# Substitutions in a nanobody against a Pseudoalteromonas DUF4879 domain-containing protein

Target sequence: MVRSQQGGDQTILAGDFSTGSTNHGGSYLFVYAWQVGYGNPNNATMNGLSKSAALREARCGSNLHRCQAGETVTGWLYGWDFTGQSAGQVKASANSVASPFGYWSDSLYIN

Starting nanobody: DVQLQASGGGSVQAGGSLRLSCVASQNLDNFFSLGWYRQVPGSQRERVALIFSDTTDYAGSVEGRFTISRDNAKNSIYLQMNNLKPEDSAVYYCRAGDLPIYWGQGTQVTVSS

Backbone model:
């Protein structure tokens, strides 16, 4: 998912290579992914800027809700803050499990 | 399943106030995003206010006049709307979730000059 002040929320599906006709930017730009199972995200890059995940939250249950005390983790929510960028290619990867993007794409062009 | 029930709409004169309420059938902590959107006939649904993580965001046209809040004990999301203008007239929809997005049925707000 891409979230920006200009473009709002945009769901990114497997096989998407760009945000299409939707432009992103403004006062904030975030990239989020939900991951089922266990893994670690690498730094994401955009326009030569490398960022670690600003958000990494454990998620629980079959619906990936916020975990309660004593629950077993079943997935993760990741977020990268690219505020200040407007257009460019985002690249992200994970070490050992399916990508945070539902299908793992090496890159996405954000308009 | 997830159900959202919006209420609190109505007619008000310009400069007036309304408070919208939305009751969820599940704990609000189950959702990353909580928000209010609005739609006039013939237009796309527009973001009014959004809570995600520790961030709250407002559309520029409502900033300083509208306040989103939540009460986890009541599974409820609120929109306090002050200094209402005729251009705020719309059907207001509450939102919960992201993948998928769950929508309330909407509540009509009408602001007369």

The site combines target strands, bearing Arg3, Phe30, Trp34 and Leu77, with neighbouring loops. The nanobody meets it through its three binding loops (CDR1, CDR2 and CDR3) and framework Arg47. Numbering runs sequentially along each chain, without an antibody scheme.

All structures and outcomes here are computed predictions, and real binding may differ. Every substitution is in the binder, and each design is compared with the parent sequence, the best one so far.

## Design 1

Are asparagine 30 to aspartate and phenylalanine 32 to leucine, together, positive, negative or null for affinity?

Negative, the model predicts. In the parent's CDR1, Asn30 rests against target His65, and Phe32 against target Tyr32, Trp34, Leu55 and Leu77. The variant cannot be placed reliably, and neither substitution can be singled out.

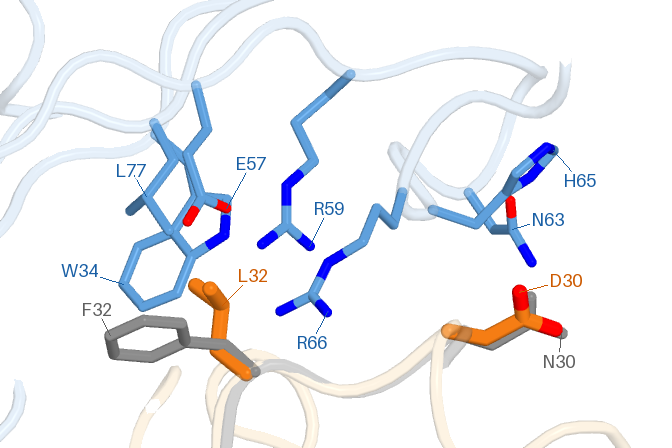
Asp30 and Leu32 overlaid on the parent's pose near target His65 and Trp34, with old side chains gray, new ones orange and target residues blue. Throughout, dashed lines are the polar contacts of just the one model drawn; the description keeps to bonds found in a majority of the models.

## Design 2

Does phenylalanine 32 to valine loosen the binder's hold?

Yes, the predicted hold is reduced. Short, branched valine may fail to span the hydrophobic patch that the ring covers, though no dependable pose confirms this.

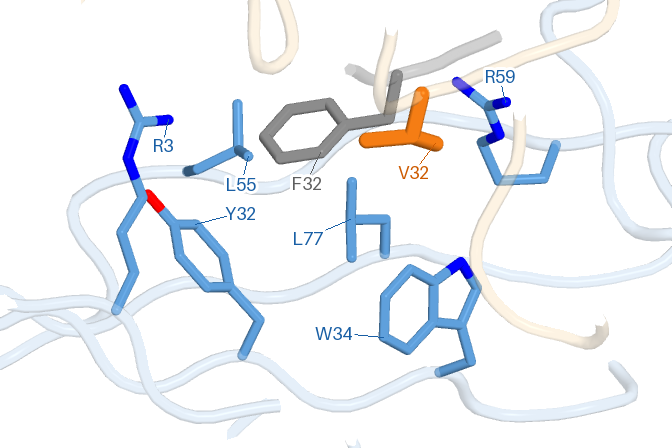
Phenylalanine 32 to valine, near target Tyr32, Trp34, Leu55 and Leu77.

## Design 3

Briefly, what do asparagine 30 to aspartate and leucine 99 to arginine do to binding?

They are expected to impair it. The parent's Asn30 contacts target His65, and Leu99, in CDR3, contacts target Trp34. Both positions gain a charge, but without a trustworthy pose their effects remain unexplained.

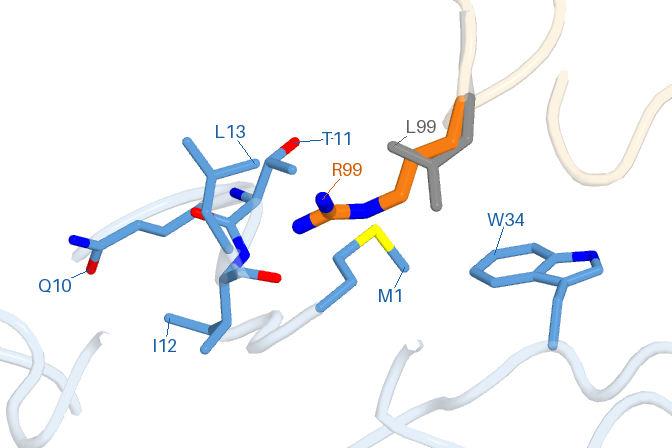
Arg99 overlaid on the parent's pose near target Thr11 and Trp34.

## Design 4

How do phenylalanine 52 to leucine, aspartate 57 to glutamate and leucine 99 to tyrosine rate for affinity?

Negative, by prediction. In CDR2, Phe52 lies against target Arg3, Phe30 and Tyr32, while Asp57 hydrogen-bonds to target Tyr28. Resizing both, along with Leu99 beside target Trp34, may spoil the fit; the new arrangement is uncertain.

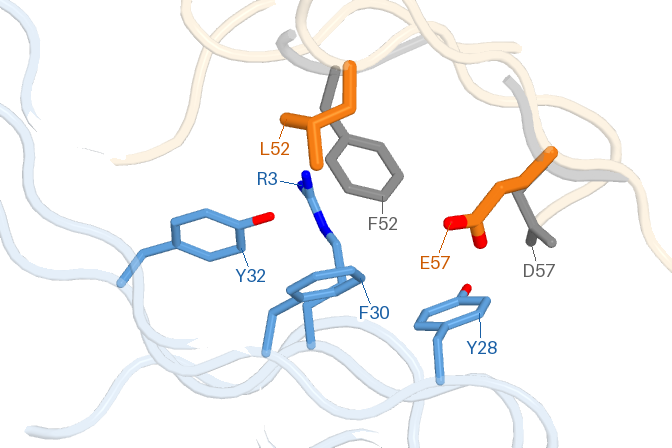
Leu52 and Glu57 overlaid on the parent's pose near target Arg3, Tyr28 and Phe30.

## Design 5

Do phenylalanine 52 to tyrosine and aspartate 98 to tyrosine weaken the hold?

Yes, the modelled hold weakens, and no clear pose emerges. Tyrosine cannot reproduce the salt bridge from CDR3's Asp98 to target Arg3, and the added hydroxyl at binder position 52 needs room. Either could matter.

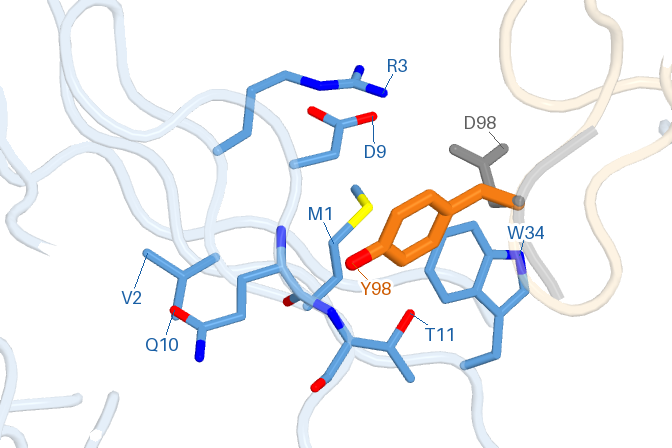
Tyr98 overlaid on the parent's pose near target Arg3, Asp9 and Trp34.

## Design 6

In short, how do serine 33 to alanine and aspartate 98 to tyrosine affect binding?

They impair predicted binding. Ser33, in CDR1, hydrogen-bonds to target Arg3, which also pairs with binder Asp98. Removing both polar partners is a plausible cost, although the variant's placement is unresolved.

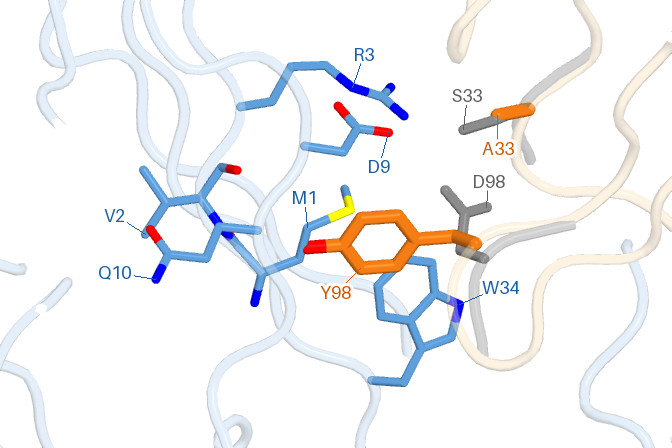
Ala33 and Tyr98 overlaid on the parent's pose near target Arg3 and Asp9.

## Design 7

Are aspartate 29 to phenylalanine, asparagine 30 to aspartate and aspartate 57 to asparagine positive, negative or null for affinity?

Negative, as computed. The parent's Asp29 grazes target Arg66, Asn30 meets target His65, and Asp57 hydrogen-bonds to target Tyr28. No reliable pose shows what replaces these contacts. Every design with Asp30 has lost so far, but none isolates it.

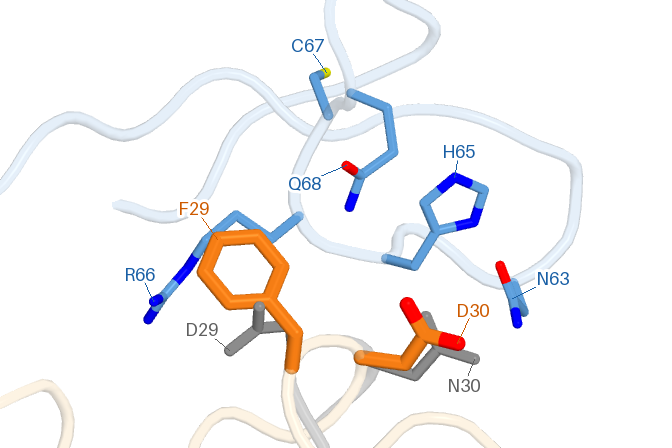
Phe29 and Asp30 overlaid on the parent's pose near target His65 and Arg66.

## Design 8

Do serine 53 to aspartate and threonine 55 to arginine reduce the hold?

No, the predicted hold becomes firmer. Neither original CDR2 residue contacts the target steadily. Now Asp53 brushes target Leu55, and Arg55 lies against target Phe30. Arginine's reach and flat, charged tip suit an aromatic neighbour, though the credit belongs to the pair. Both join the parent sequence.

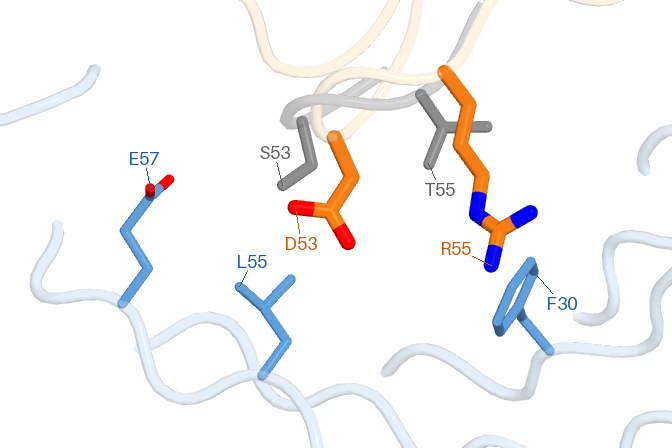
Serine 53 to aspartate and threonine 55 to arginine, near target Phe30 and Leu55.

## Design 9

Briefly, what do phenylalanine 31 to glutamate and arginine 55 to glutamine mean for binding?

A large predicted loss. The parent's Phe31, in CDR1, only skims target Arg66, while Arg55 rests on target Phe30. Losing the former's ring or the latter's charge could contribute, but the model cannot settle on a pose.

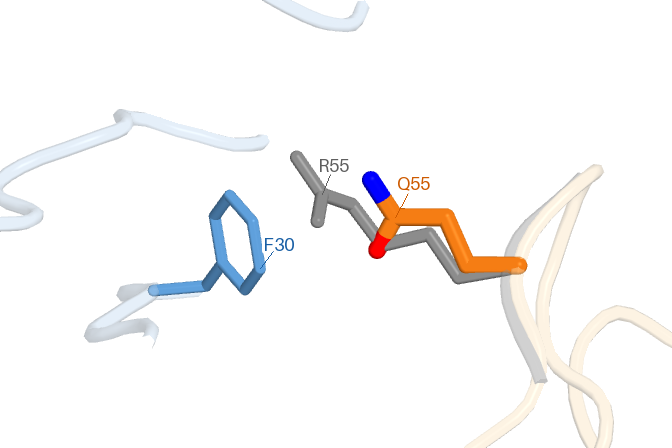
Gln55 overlaid on the parent's pose beside target Phe30.

## Design 10

How does leucine 99 to arginine alone rate for affinity?

Positive, the model predicts. Arg99 keeps leucine's contact with target Trp34 and also reaches target Asn63, hydrogen-bonding to its backbone. A long side chain with a polar end can do both jobs. CDR1 gains contacts with target Arg66 and Gln68, although binder Asp98 loses its salt bridge to target Arg3.

Arg99 is carried forward. Design 3's loss may therefore reflect Asp30 or the earlier CDR2 sequence.

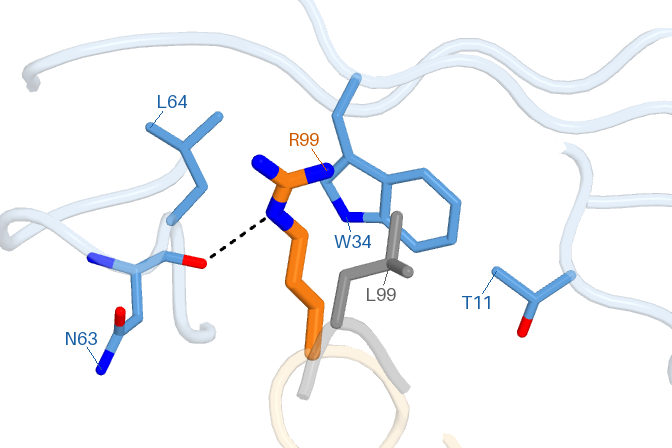
Leucine 99 to arginine, near target Trp34, Asn63 and Leu64.

## Design 11

Does phenylalanine 32 to leucine alone loosen the hold?

Yes, a looser hold is expected. Phe32 touches target Tyr32, Leu55 and Arg66 in this parent. Leucine trades these for target Leu77, which apparently does not compensate in this setting.

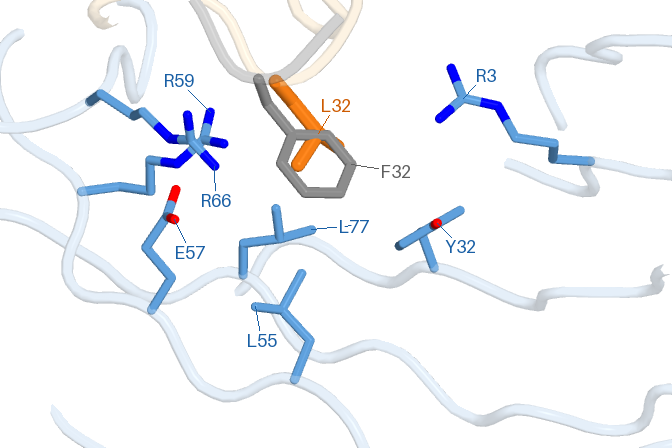
Phenylalanine 32 to leucine, near target Tyr32, Leu55, Arg66 and Leu77.

## Design 12

In short, how do asparagine 30 to glutamate and serine 33 to tryptophan affect binding?

They greatly impair it in the model. Asn30 contacts target Gln68, and Ser33 hydrogen-bonds to target Arg3. Bulky tryptophan may crowd serine's place, but the pose is uncertain and glutamate could share the blame.

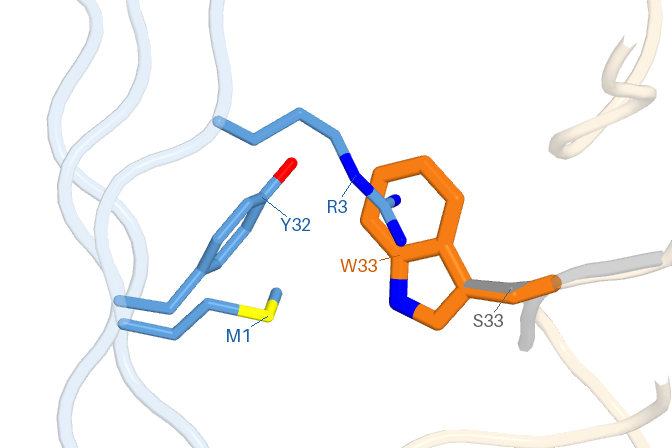
Trp33 overlaid on the parent's pose near target Met1, Arg3 and Tyr32.

## Design 13

Is glycine 97 to leucine positive, negative or null for affinity?

Strongly negative, by prediction. Gly97, in CDR3, has no steady target contact, whereas leucine puts a nonpolar group against charged target Asp9. CDR1 also loses its contact with target Gln68 and a backbone hydrogen bond to target Arg66. Glycine's smallness or backbone freedom probably helps the loops fit.

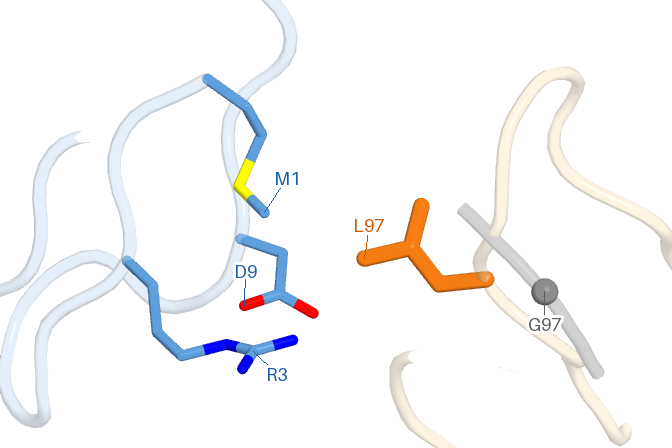
Glycine 97 to leucine, near target Met1, Arg3 and Asp9.

## Design 14

Do phenylalanine 32 to leucine, aspartate 57 to asparagine and proline 100 to arginine weaken the hold?

No, the computed hold is firmer, and the pose shifts. Leu32 settles against target Trp34 and Leu77, its backbone hydrogen-bonding to target Arg3. Asn57 keeps the hydrogen bond to target Tyr28 and adds one to target Gln5's backbone; unlike aspartate, its amide can donate. In CDR3, Arg100 leans on target Asn63, which proline only grazes. Binder Ser33 switches from target Arg3 to Asp9.

All three are kept. Since Leu32 alone loses in design 11, one or both companions probably drive the gain.

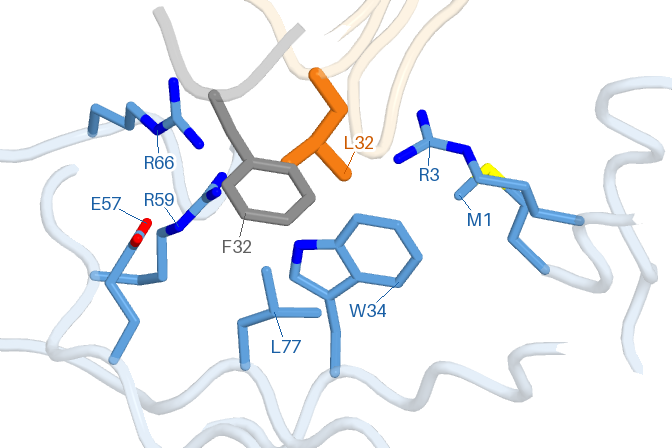
Phenylalanine 32 to leucine, near target Arg3, Trp34 and Leu77.

## Design 15

Briefly, what does isoleucine 101 to threonine do to binding?

It impairs predicted binding. Either CDR3 residue scarcely reaches target Thr11, so local contacts do not explain the result. The effect may be indirect: binder Asn30 loses its hydrogen bond to target Gln68, and Arg55 leaves target Phe30.

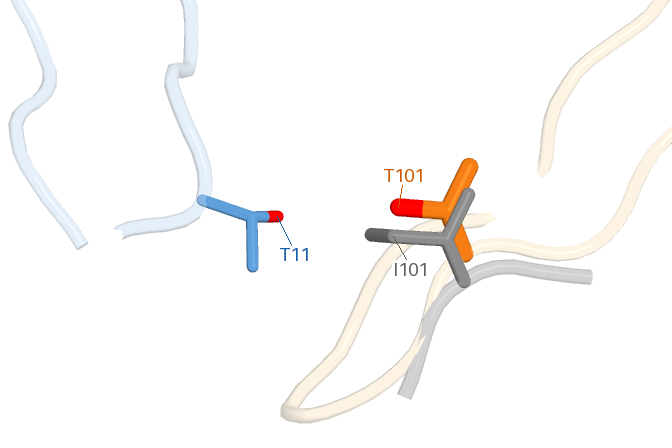
Isoleucine 101 to threonine, beside target Thr11.

## Design 16

How do asparagine 57 to aspartate, arginine 100 to proline and isoleucine 101 to threonine rate for affinity?

Strongly negative, as modelled. Asp57 lacks the hydrogen bond to target Gln5, Pro100 hardly reaches target Asn63, and Thr101 has no steady contact. This sequence is design 11 plus Thr101, so the loss agrees with the earlier results.

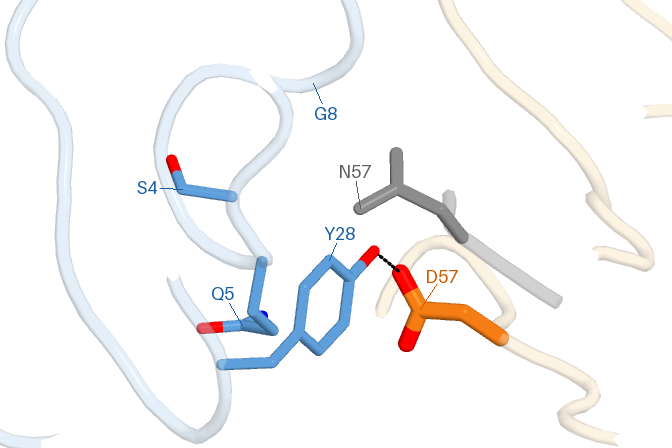
Asparagine 57 to aspartate, near target Gln5 and Tyr28.

## Design 17

Does leucine 34 to valine reduce the hold?

No, the predicted hold is about the same. Neither side chain at this CDR1 position steadily touches the target, which may explain the tolerance, although binder Arg55 loses contact with target Phe30. The parent sequence keeps Leu34.

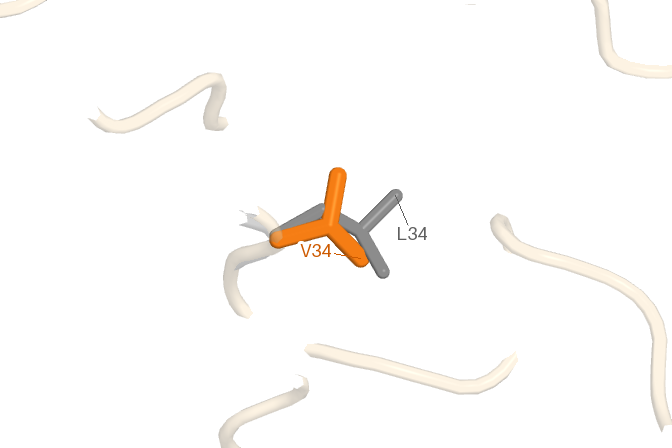
Leucine 34 to valine, with no target residue close enough to draw.

## What this target wants from a binder

The best sequence is design 14: DVQLQASGGGSVQAGGSLRLSCVASQNLDNFLSLGWYRQVPGSQRERVALIFDDRTNYAGSVEGRFTISRDNAKNSIYLQMNNLKPEDSAVYYCRAGDRRIYWGQGTQVTVSS

It differs from the start by Leu32, Asp53, Arg55, Asn57, Arg99 and Arg100. It is predicted to bind far better, with moderate confidence in the interface.

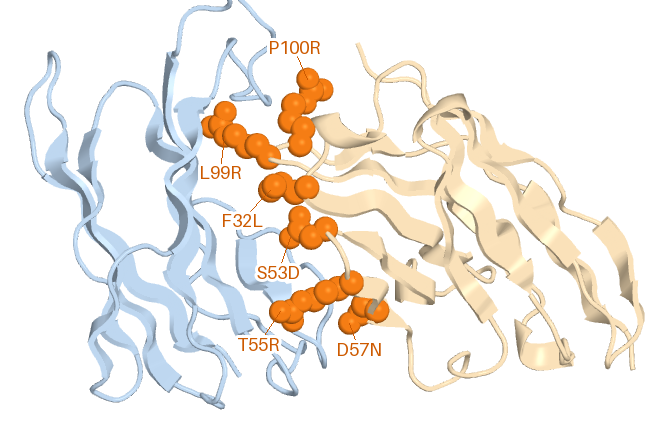
The final complex, with the target pale blue, the binder pale orange and substituted side chains as orange spheres.

In CDR1, the predictions favor a sizeable hydrophobic residue at position 32, with leucine succeeding only alongside Asn57 and Arg100. Neutral Asn30 and small Ser33 hydrogen-bond to target Gln68 and Asp9 respectively, while the loop's backbone engages target Arg66.

In CDR2, they favor aromatic Phe52 against target Arg3 and Tyr28, long Arg55 against target Tyr28 and Phe30, and an amide at 57 linking target Gln5 and Tyr28. Binder Arg47 and Leu50, never varied, hold the target loop around Gly8.

In CDR3, they favor arginine at 99, ultimately against target Trp34 and Leu64, and at 100, against target Asn63. Acidic Asp98 ends up paired with target Arg59. Only Arg99 shows a gain as a lone substitution.

The predictions disfavor bulk at binder position 97, valine at 32 and threonine at 101. Acids at 30 and large aromatics at 33 or 98 also appear only in losing designs, though always with other substitutions. Context matters, since Leu32, Asn57 and Arg99 each occur in a losing design before contributing to the best sequence.